# Fitting a Minibinder to an AraC Family Regulator

A glutamate stood out on the binding surface of the target, an AraC family transcriptional regulator from Actinomycetes. It lay one helical turn from an arginine, placing opposite charges side by side among nonpolar residues. All structures and binding effects described here were computed, and none was measured.

Target sequence: MDAQDLANLAHLRRARDLIDREYARPLDVPTMARHALMSPAYFSRRFRAAYGETPYSYLMTRRIERAMALLRAGSSVTDACMEVGCTSLGSFSSRFTELVGETPSAYRAREHEAVAAMPACVAKLTTRPTRELPSRNGEAVRDPAP

Starting binder, 63 residues: MSIKDISKEAIANPIIRKAIKRVFAAKADYYLSEAEKYPEGDPEYERSIRMIKFYLRQRKKLD

A model of the two together, with the target as the first chain:
């Protein structure tokens, strides 16, 4: 990984941080790209390469995740849609169903347990970095294990 | 943590898979910040580069 690759990752991090903070506000790809110091076309390609989905898909995924929490907490479908920054209930419902596997209304109507949204294996991934790598053949290794 | 530690059912769920990909991306971002603290050639810089590559590879396996 050369210096240009690292600089690109640092720029993309700025845009990802912007999306993570501001997904519920009006936010478009040109604005995200400006935060990454990139043209919109270049930004979209590099963002997808680094994070595995387009900037718009990333934004919508974050909005749907927040909407799931709002619905579990008792918000109406309309209120959840508006609170996460979606402007079309139809588009919101379609994207929600695509990602979640059921309509927002059906999801809201189900009885939810407090910890149902994230399985234990995903929760483990949110812990601190893996600096404490397992030793191979008794030798201390700081590199990640496969 | 590697993709081996993640159940096949979790990976099949699109919203959970995307959340796992974000966790790997966040770990890569953490090591990017670590690399920024050291000059090239420093052992901590080189370790951080290896960790960035590792986590971006784990994320890509979930594409």
């Amino acid at each position: 990984m050369d210096a240009q690759d690292l600089a690109n990752l640092a720029h993309l991090r700025r845009a990802r941080d912007l999306i993570d903070r501001e997904y519920a506000r009006p936010l478009d790809v040109p604005t995200m790209a400006r935060h990454a110091l990139m043209s919109p076309a270049y930004f979209s390609r590099r963002f997808r390469a680094a994070y595995g989905e387009t900037p718009y898909s990333y934004l919508m995924t974050r909005r749907i995740e927040r909407a799931m929490a709002l619905l579990r907490a008792g918000s109406s479908v309309t209120d959840a849609c508006m609170e996460v920054g979606c402007t079309s209930l139809g588009s919101f419902s379609s994207r929600f169903t695509e990602l979640v596997g059921e309509t927002p209304s059906a999801y809201r109507a189900r009885e939810h347990e407090a910890v149902a949204a994230m399985p234990a294996c995903v929760a483990k991934l949110t812990t601190r970095p893996t600096r404490e790598l397992p030793s191979r053949n008794g030798e201390a290794v700081r590199d990640p294990a496969p | 943590m590697s993709i081996k530690d993640i159940s096949k059912e979790a990976i099949a769920n699109p919203i959970i898979r995307k959340a796992i990909k974000r966790v790997f991306a966040a770990k890569a971002d953490y090591y990017l910040s670590e690399a920024e603290k050291y000059p090239e050639g420093d052992p901590e810089y080189e370790r951080s580069i290896r960790m960035i590559k590792f986590y971006l590879r784990q994320r890509k396996k979930l594409d």

The binder met the target mainly through its second helix, with further contacts from its third helix and N-terminal region. Each mutant was made from, and compared with, the working design, meaning the best one up to that point.

## I to L at position 20

The binder's I20, in its second helix, rested against target V122 and L125. Changing it to leucine was predicted to destabilize the complex. L20 kept V122 but lost L125, and new contacts from binder R47 and M51 to target L133 did not compensate. Since the two side chains are isomers, the position of the branch probably mattered.

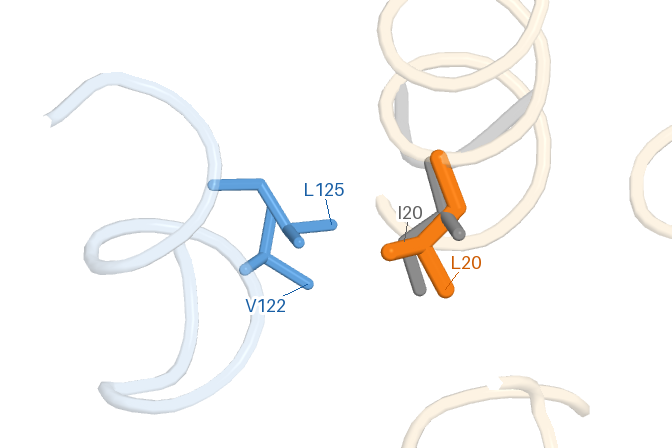
I to L at position 20 near target V122 and L125, with the old side chain gray, the new one orange and target residues blue. Throughout, dashed lines are the polar contacts of just the one model drawn; the text goes by what most predictions agree on, which may be fewer bonds.

## K to R at position 53

In the third helix, binder K53 lay against target M1. Arginine here left predicted stability essentially unchanged. It made the same contact, which either long side chain could presumably supply.

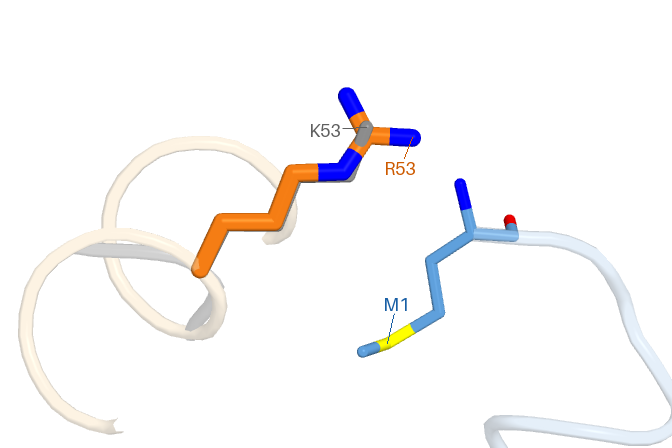
K to R at position 53, beside target M1.

## I to F at position 15 and E to D at position 44

Binder I15 touched target E65 and L99, whereas E44 had no lasting partner. Together, the substitutions were predicted to destabilize the complex greatly. F15 exchanged L99 for M68, D44 stayed unengaged, and the binder shifted. The ring may have been too bulky, although its effect was not isolated.

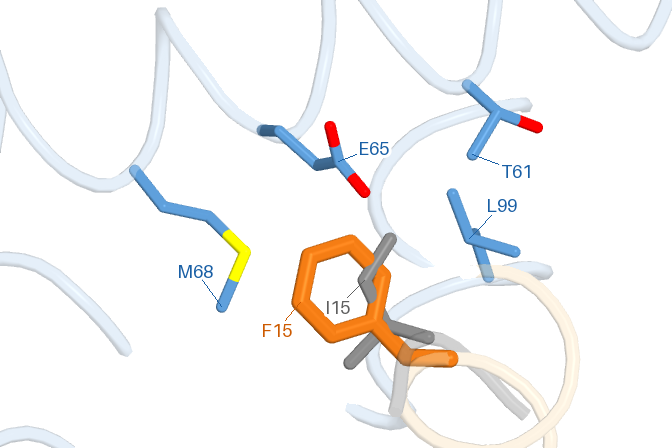
I to F at position 15, with target T61, E65, M68 and L99.

## R to I at position 47 and F to R at position 54

Of these third-helix residues, R47 had no regular contact and F54 leaned on target P144. The mutant's predicted stability was about the same. Neither new side chain engaged the target, but the binder moved, bringing its L32 and Y45 against target L6. That gain may have offset the lost contact with proline.

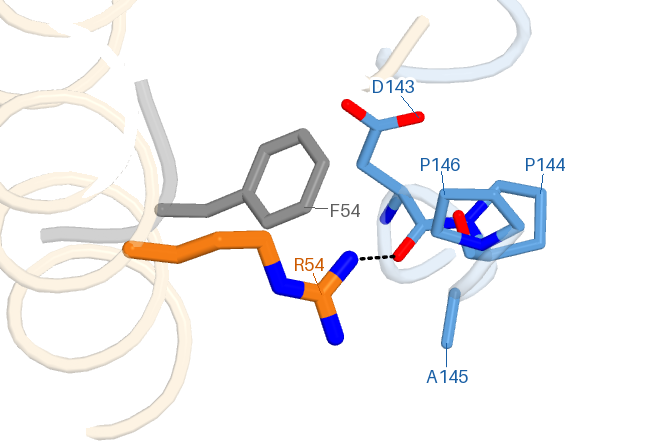
F to R at position 54, with target residues D143 through P146.

## A to R at position 19

Binder A19 only grazed target E65. Arginine was predicted to destabilize the complex severely, and no reliable binding arrangement emerged. Although a salt bridge to E65 might have seemed possible, there was probably too little room for so long a side chain.

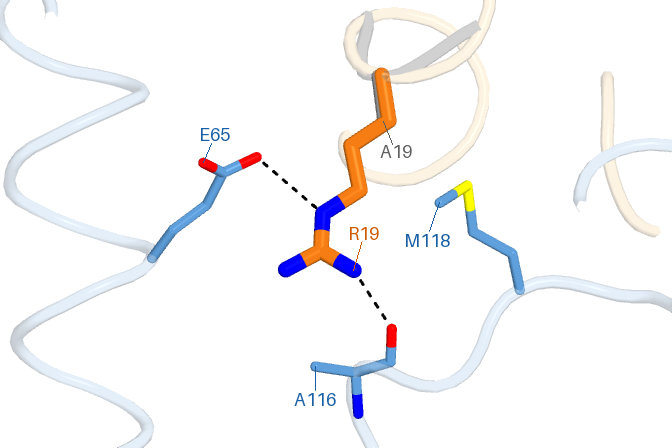
A to R at position 19, near target E65, A116 and M118.

## R to Y at position 22

Binder R22 lay along target Y58 and R62 and formed a salt bridge with E65, despite the like charge of R62. With tyrosine, a large destabilization was predicted. The binder could no longer be placed with confidence, suggesting that an aromatic ring could not replace a flexible chain with a positive tip.

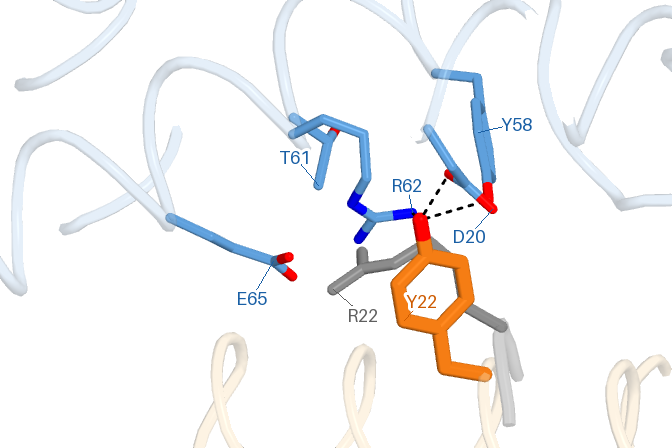
R to Y at position 22, among target D20, Y58, T61, R62 and E65.

## A to S at position 26 and I to V at position 49

Binder A26 brushed target R16, and I49 sat against target L6. This pair was predicted to stabilize the complex, and the mutant became the working design. The S26 hydroxyl formed a hydrogen bond with R16. The smaller V49 only skimmed target M1 and L6, while binder L32 and Y45 settled against L6. Either the hydrogen bond or the repacking could have supplied the gain.

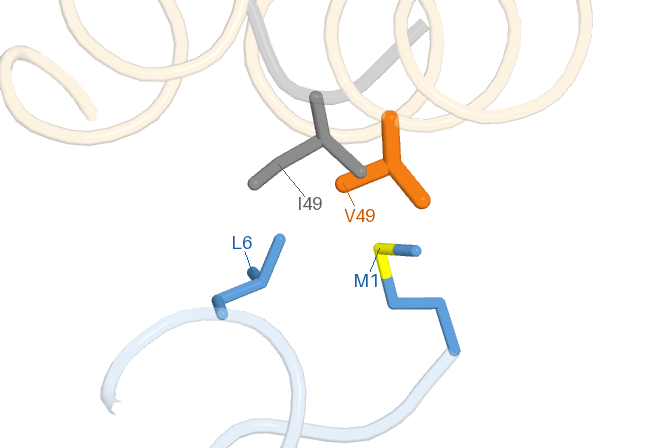
I to V at position 49, beside target M1 and L6.

## R to N at position 22

In the new working design, R22 still spanned target Y58, R62 and E65. Asparagine was predicted to destabilize the complex sharply and gave no dependable placement. Short and neutral, it probably could reproduce neither the packing nor the salt bridge.

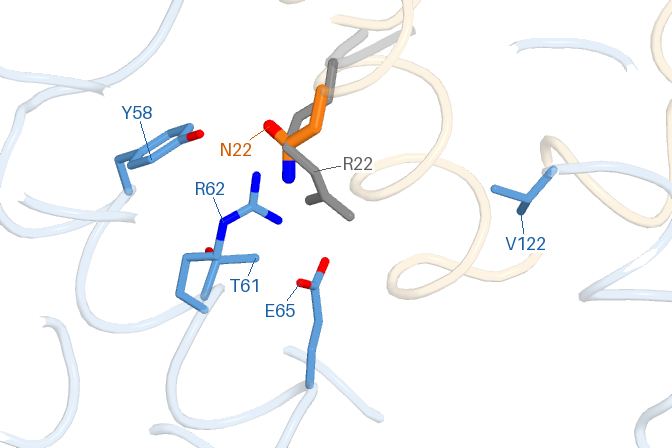
R to N at position 22, with target Y58, T61, R62, E65 and V122.

## D to R at position 63

The binder's C-terminal D63 made only glancing contact with target G52. Reversing its charge brought a large predicted destabilization, with no trustworthy model of the complex. So faint a contact did not explain the result.

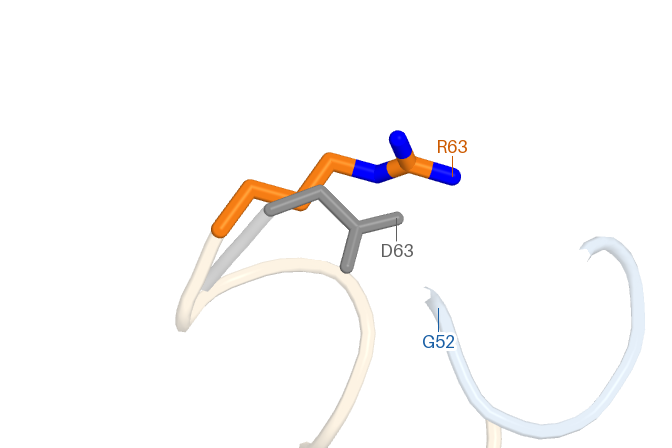
D to R at position 63, near target G52.

## K to L at position 27

Binder K27 lightly touched target L125 in the working design. Leucine was predicted neither to stabilize nor to destabilize the complex appreciably. The binder shifted and L27 found no steady partner, so lysine appeared dispensable here.

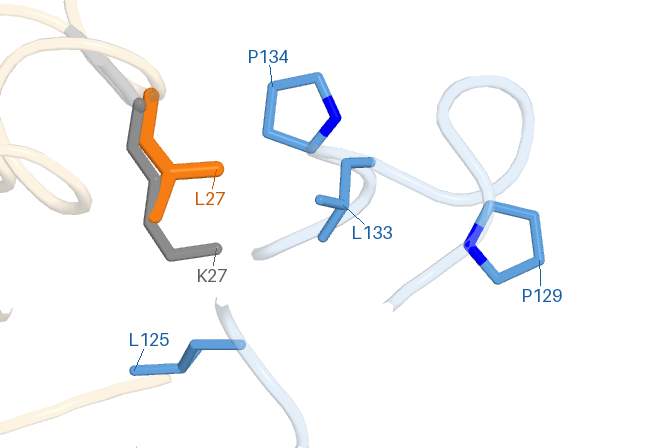
K to L at position 27, with target L125, P129, L133 and P134.

## K to E at positions 18 and 27

Binder K18 formed a salt bridge with target E53 and lay against T61 and L99, while K27 grazed L125. The double charge reversal was predicted to destabilize the complex greatly, leaving the binder's position uncertain. Repulsion between E18 and target E53 was a plausible cause, but E27 may also have contributed.

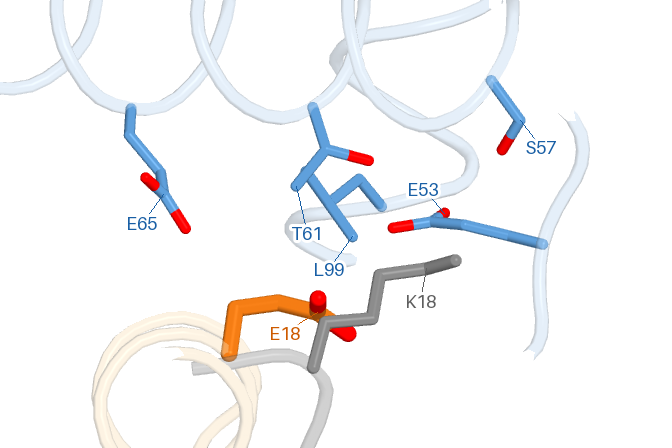
K to E at position 18, among target E53, S57, T61, E65 and L99.

## E to L at position 36

Binder E36 formed a salt bridge with target R13. Predicted stability hardly changed with leucine. L36 merely brushed target A10, while binder I6 and I16 gained contacts with target L125 and P119, and the R22 backbone bonded to target R16. The salt bridge either contributed little or was compensated by these gains.

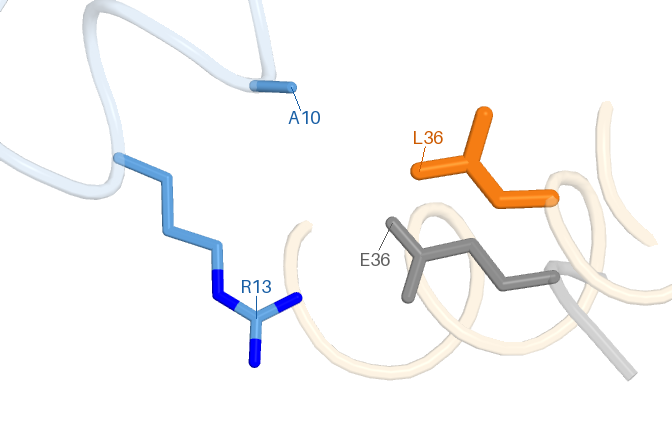
E to L at position 36, beside target A10 and R13.

## R to Q at position 22 and R to D at position 47

This mutant replaced both R22, the partner of target Y58, R62 and E65, and the unengaged R47. It was predicted to destabilize the complex severely, and no convincing arrangement was found. The effect of D47 was not separated, but the result matched the tyrosine and asparagine mutants, which also lacked a positive charge at position 22.

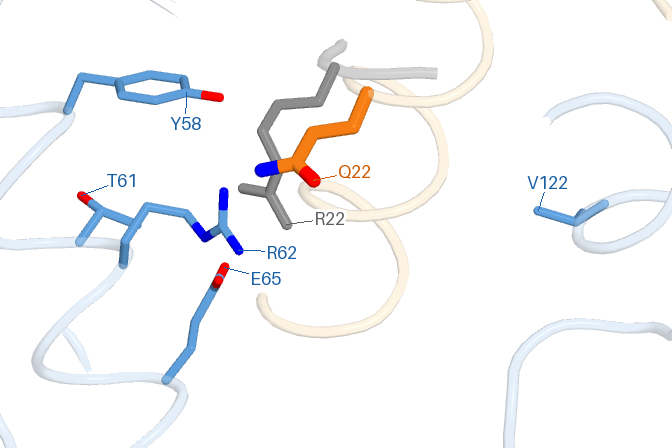
R to Q at position 22, with target Y58, T61, R62, E65 and V122.

## S to E at position 26

Binder S26 was hydrogen-bonded to target R16. Glutamate was predicted to destabilize the complex. Instead of pairing with R16, it lay near the negative target D20, and binder I15 lost touch with target L99. The longer acidic side chain seemed to have traded a hydrogen bond for repulsion.

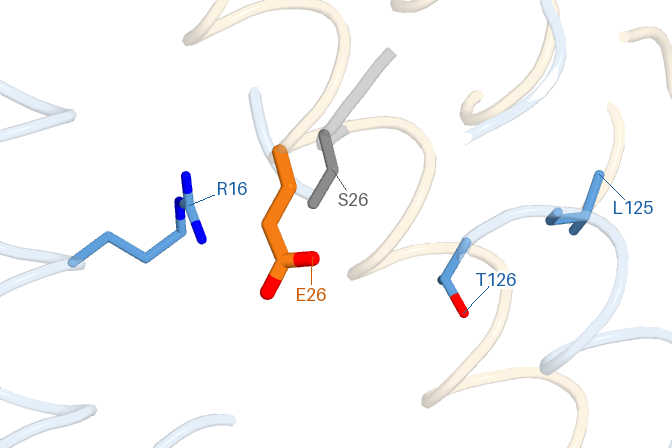
S to E at position 26, with target R16, L125 and T126.

## P to Y at position 14 and A to M at position 19

Binder P14 skimmed target L99, and A19 now rested on target V122. Enlarging both was predicted to destabilize the complex. Y14 lay against L99, M19 left V122 for target E65 and M118, and binder K18 gained a hydrogen bond to target S57. Crowding at position 19 would fit the earlier arginine result, though Y14 could have shared the cost.

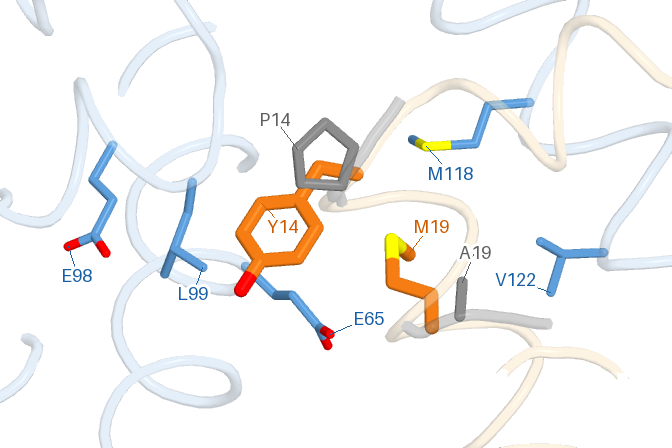
P to Y at position 14 and A to M at position 19, with target E65, E98, L99, M118 and V122.

## A to K at position 25 and L to F at position 56

Binder A25 sat against target Y51, and L56 against target L9. A large destabilization was predicted for the pair, and the binder had no well-defined placement. Either larger side chain might have pushed these closely fitted surfaces apart.

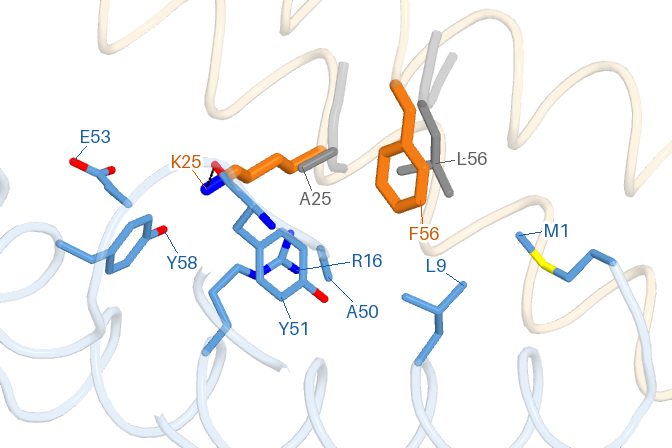
A to K at position 25 and L to F at position 56, with target M1, L9, R16, A50, Y51, E53 and Y58.

## M to A at position 51

Binder M51 touched V141 in the target's C-terminal tail. Trimming it to alanine had little predicted effect on stability. That contact disappeared, as did one between binder R59 and target G52, suggesting that neither contributed much.

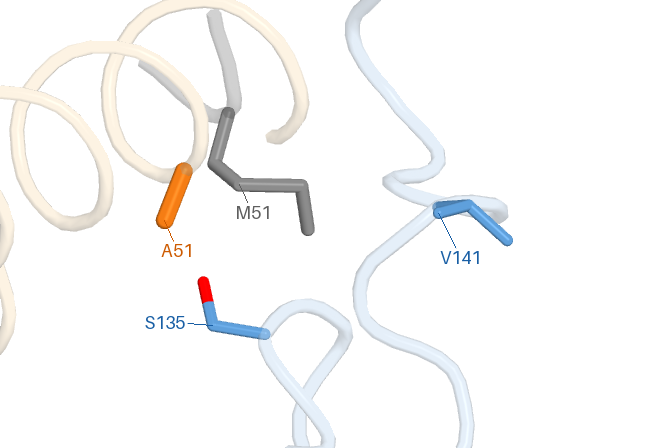
M to A at position 51, near target S135 and V141.

## K to M at position 21

Binder K21 donated a hydrogen bond to the backbone of target G52. Methionine was predicted to stabilize the complex and was carried forward. M21 lay against G52 without that bond, while binder I6 and K18 gained packing with target L125 and E53. A nonpolar chain may have covered the exposed glycine backbone without the cost of removing water from a charge.

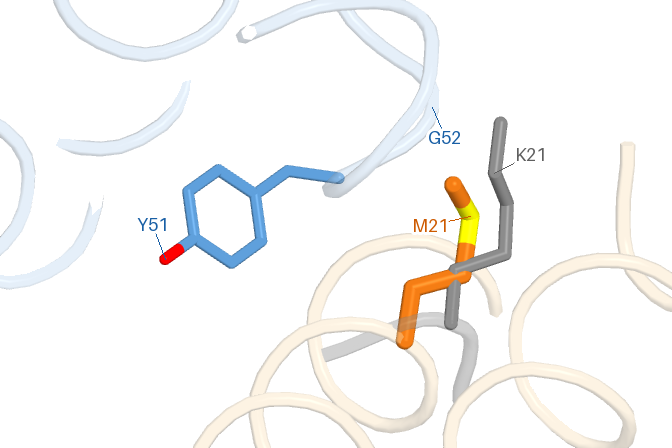
K to M at position 21, beside target Y51 and G52.

## What the predictions favored

The best design combined A to S at position 26, I to V at position 49 and K to M at position 21. Its interface was modelled confidently, and the complex was predicted to be far more stable than the starting one.

Final binder: MSIKDISKEAIANPIIRKAIMRVFASKADYYLSEAEKYPEGDPEYERSVRMIKFYLRQRKKLD

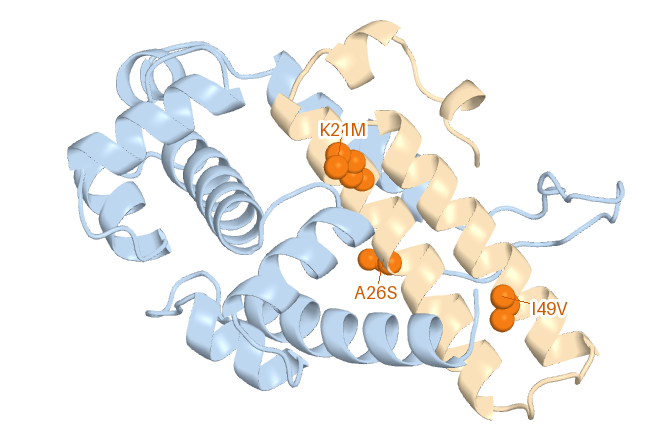
The final complex, with the target pale blue, the binder pale orange and the substituted side chains as orange spheres.

The predictions favored a second helix that matched the target in both charge and size. The clearest preference was for arginine at binder position 22, lying along target Y58 and R62 and pairing with E65. Lysine at 18, opposite target E53, probably mattered too. Isoleucine suited position 20 against target L125, methionine suited 21 against G52, and alanine suited 19. Results from paired substitutions also favored serine at 26 beside target R16, valine at 49 near L6, and keeping I15, A25 and L56.

Binder positions 27, 36, 47, 51, 53 and 54 each tolerated a substitution with little predicted effect. The changes to avoid were removing the positive charge at 22, placing glutamate at 26 or arginine at 63 and, less certainly, reversing the charge at 18 or adding bulk at 15, 19, 25 or 56.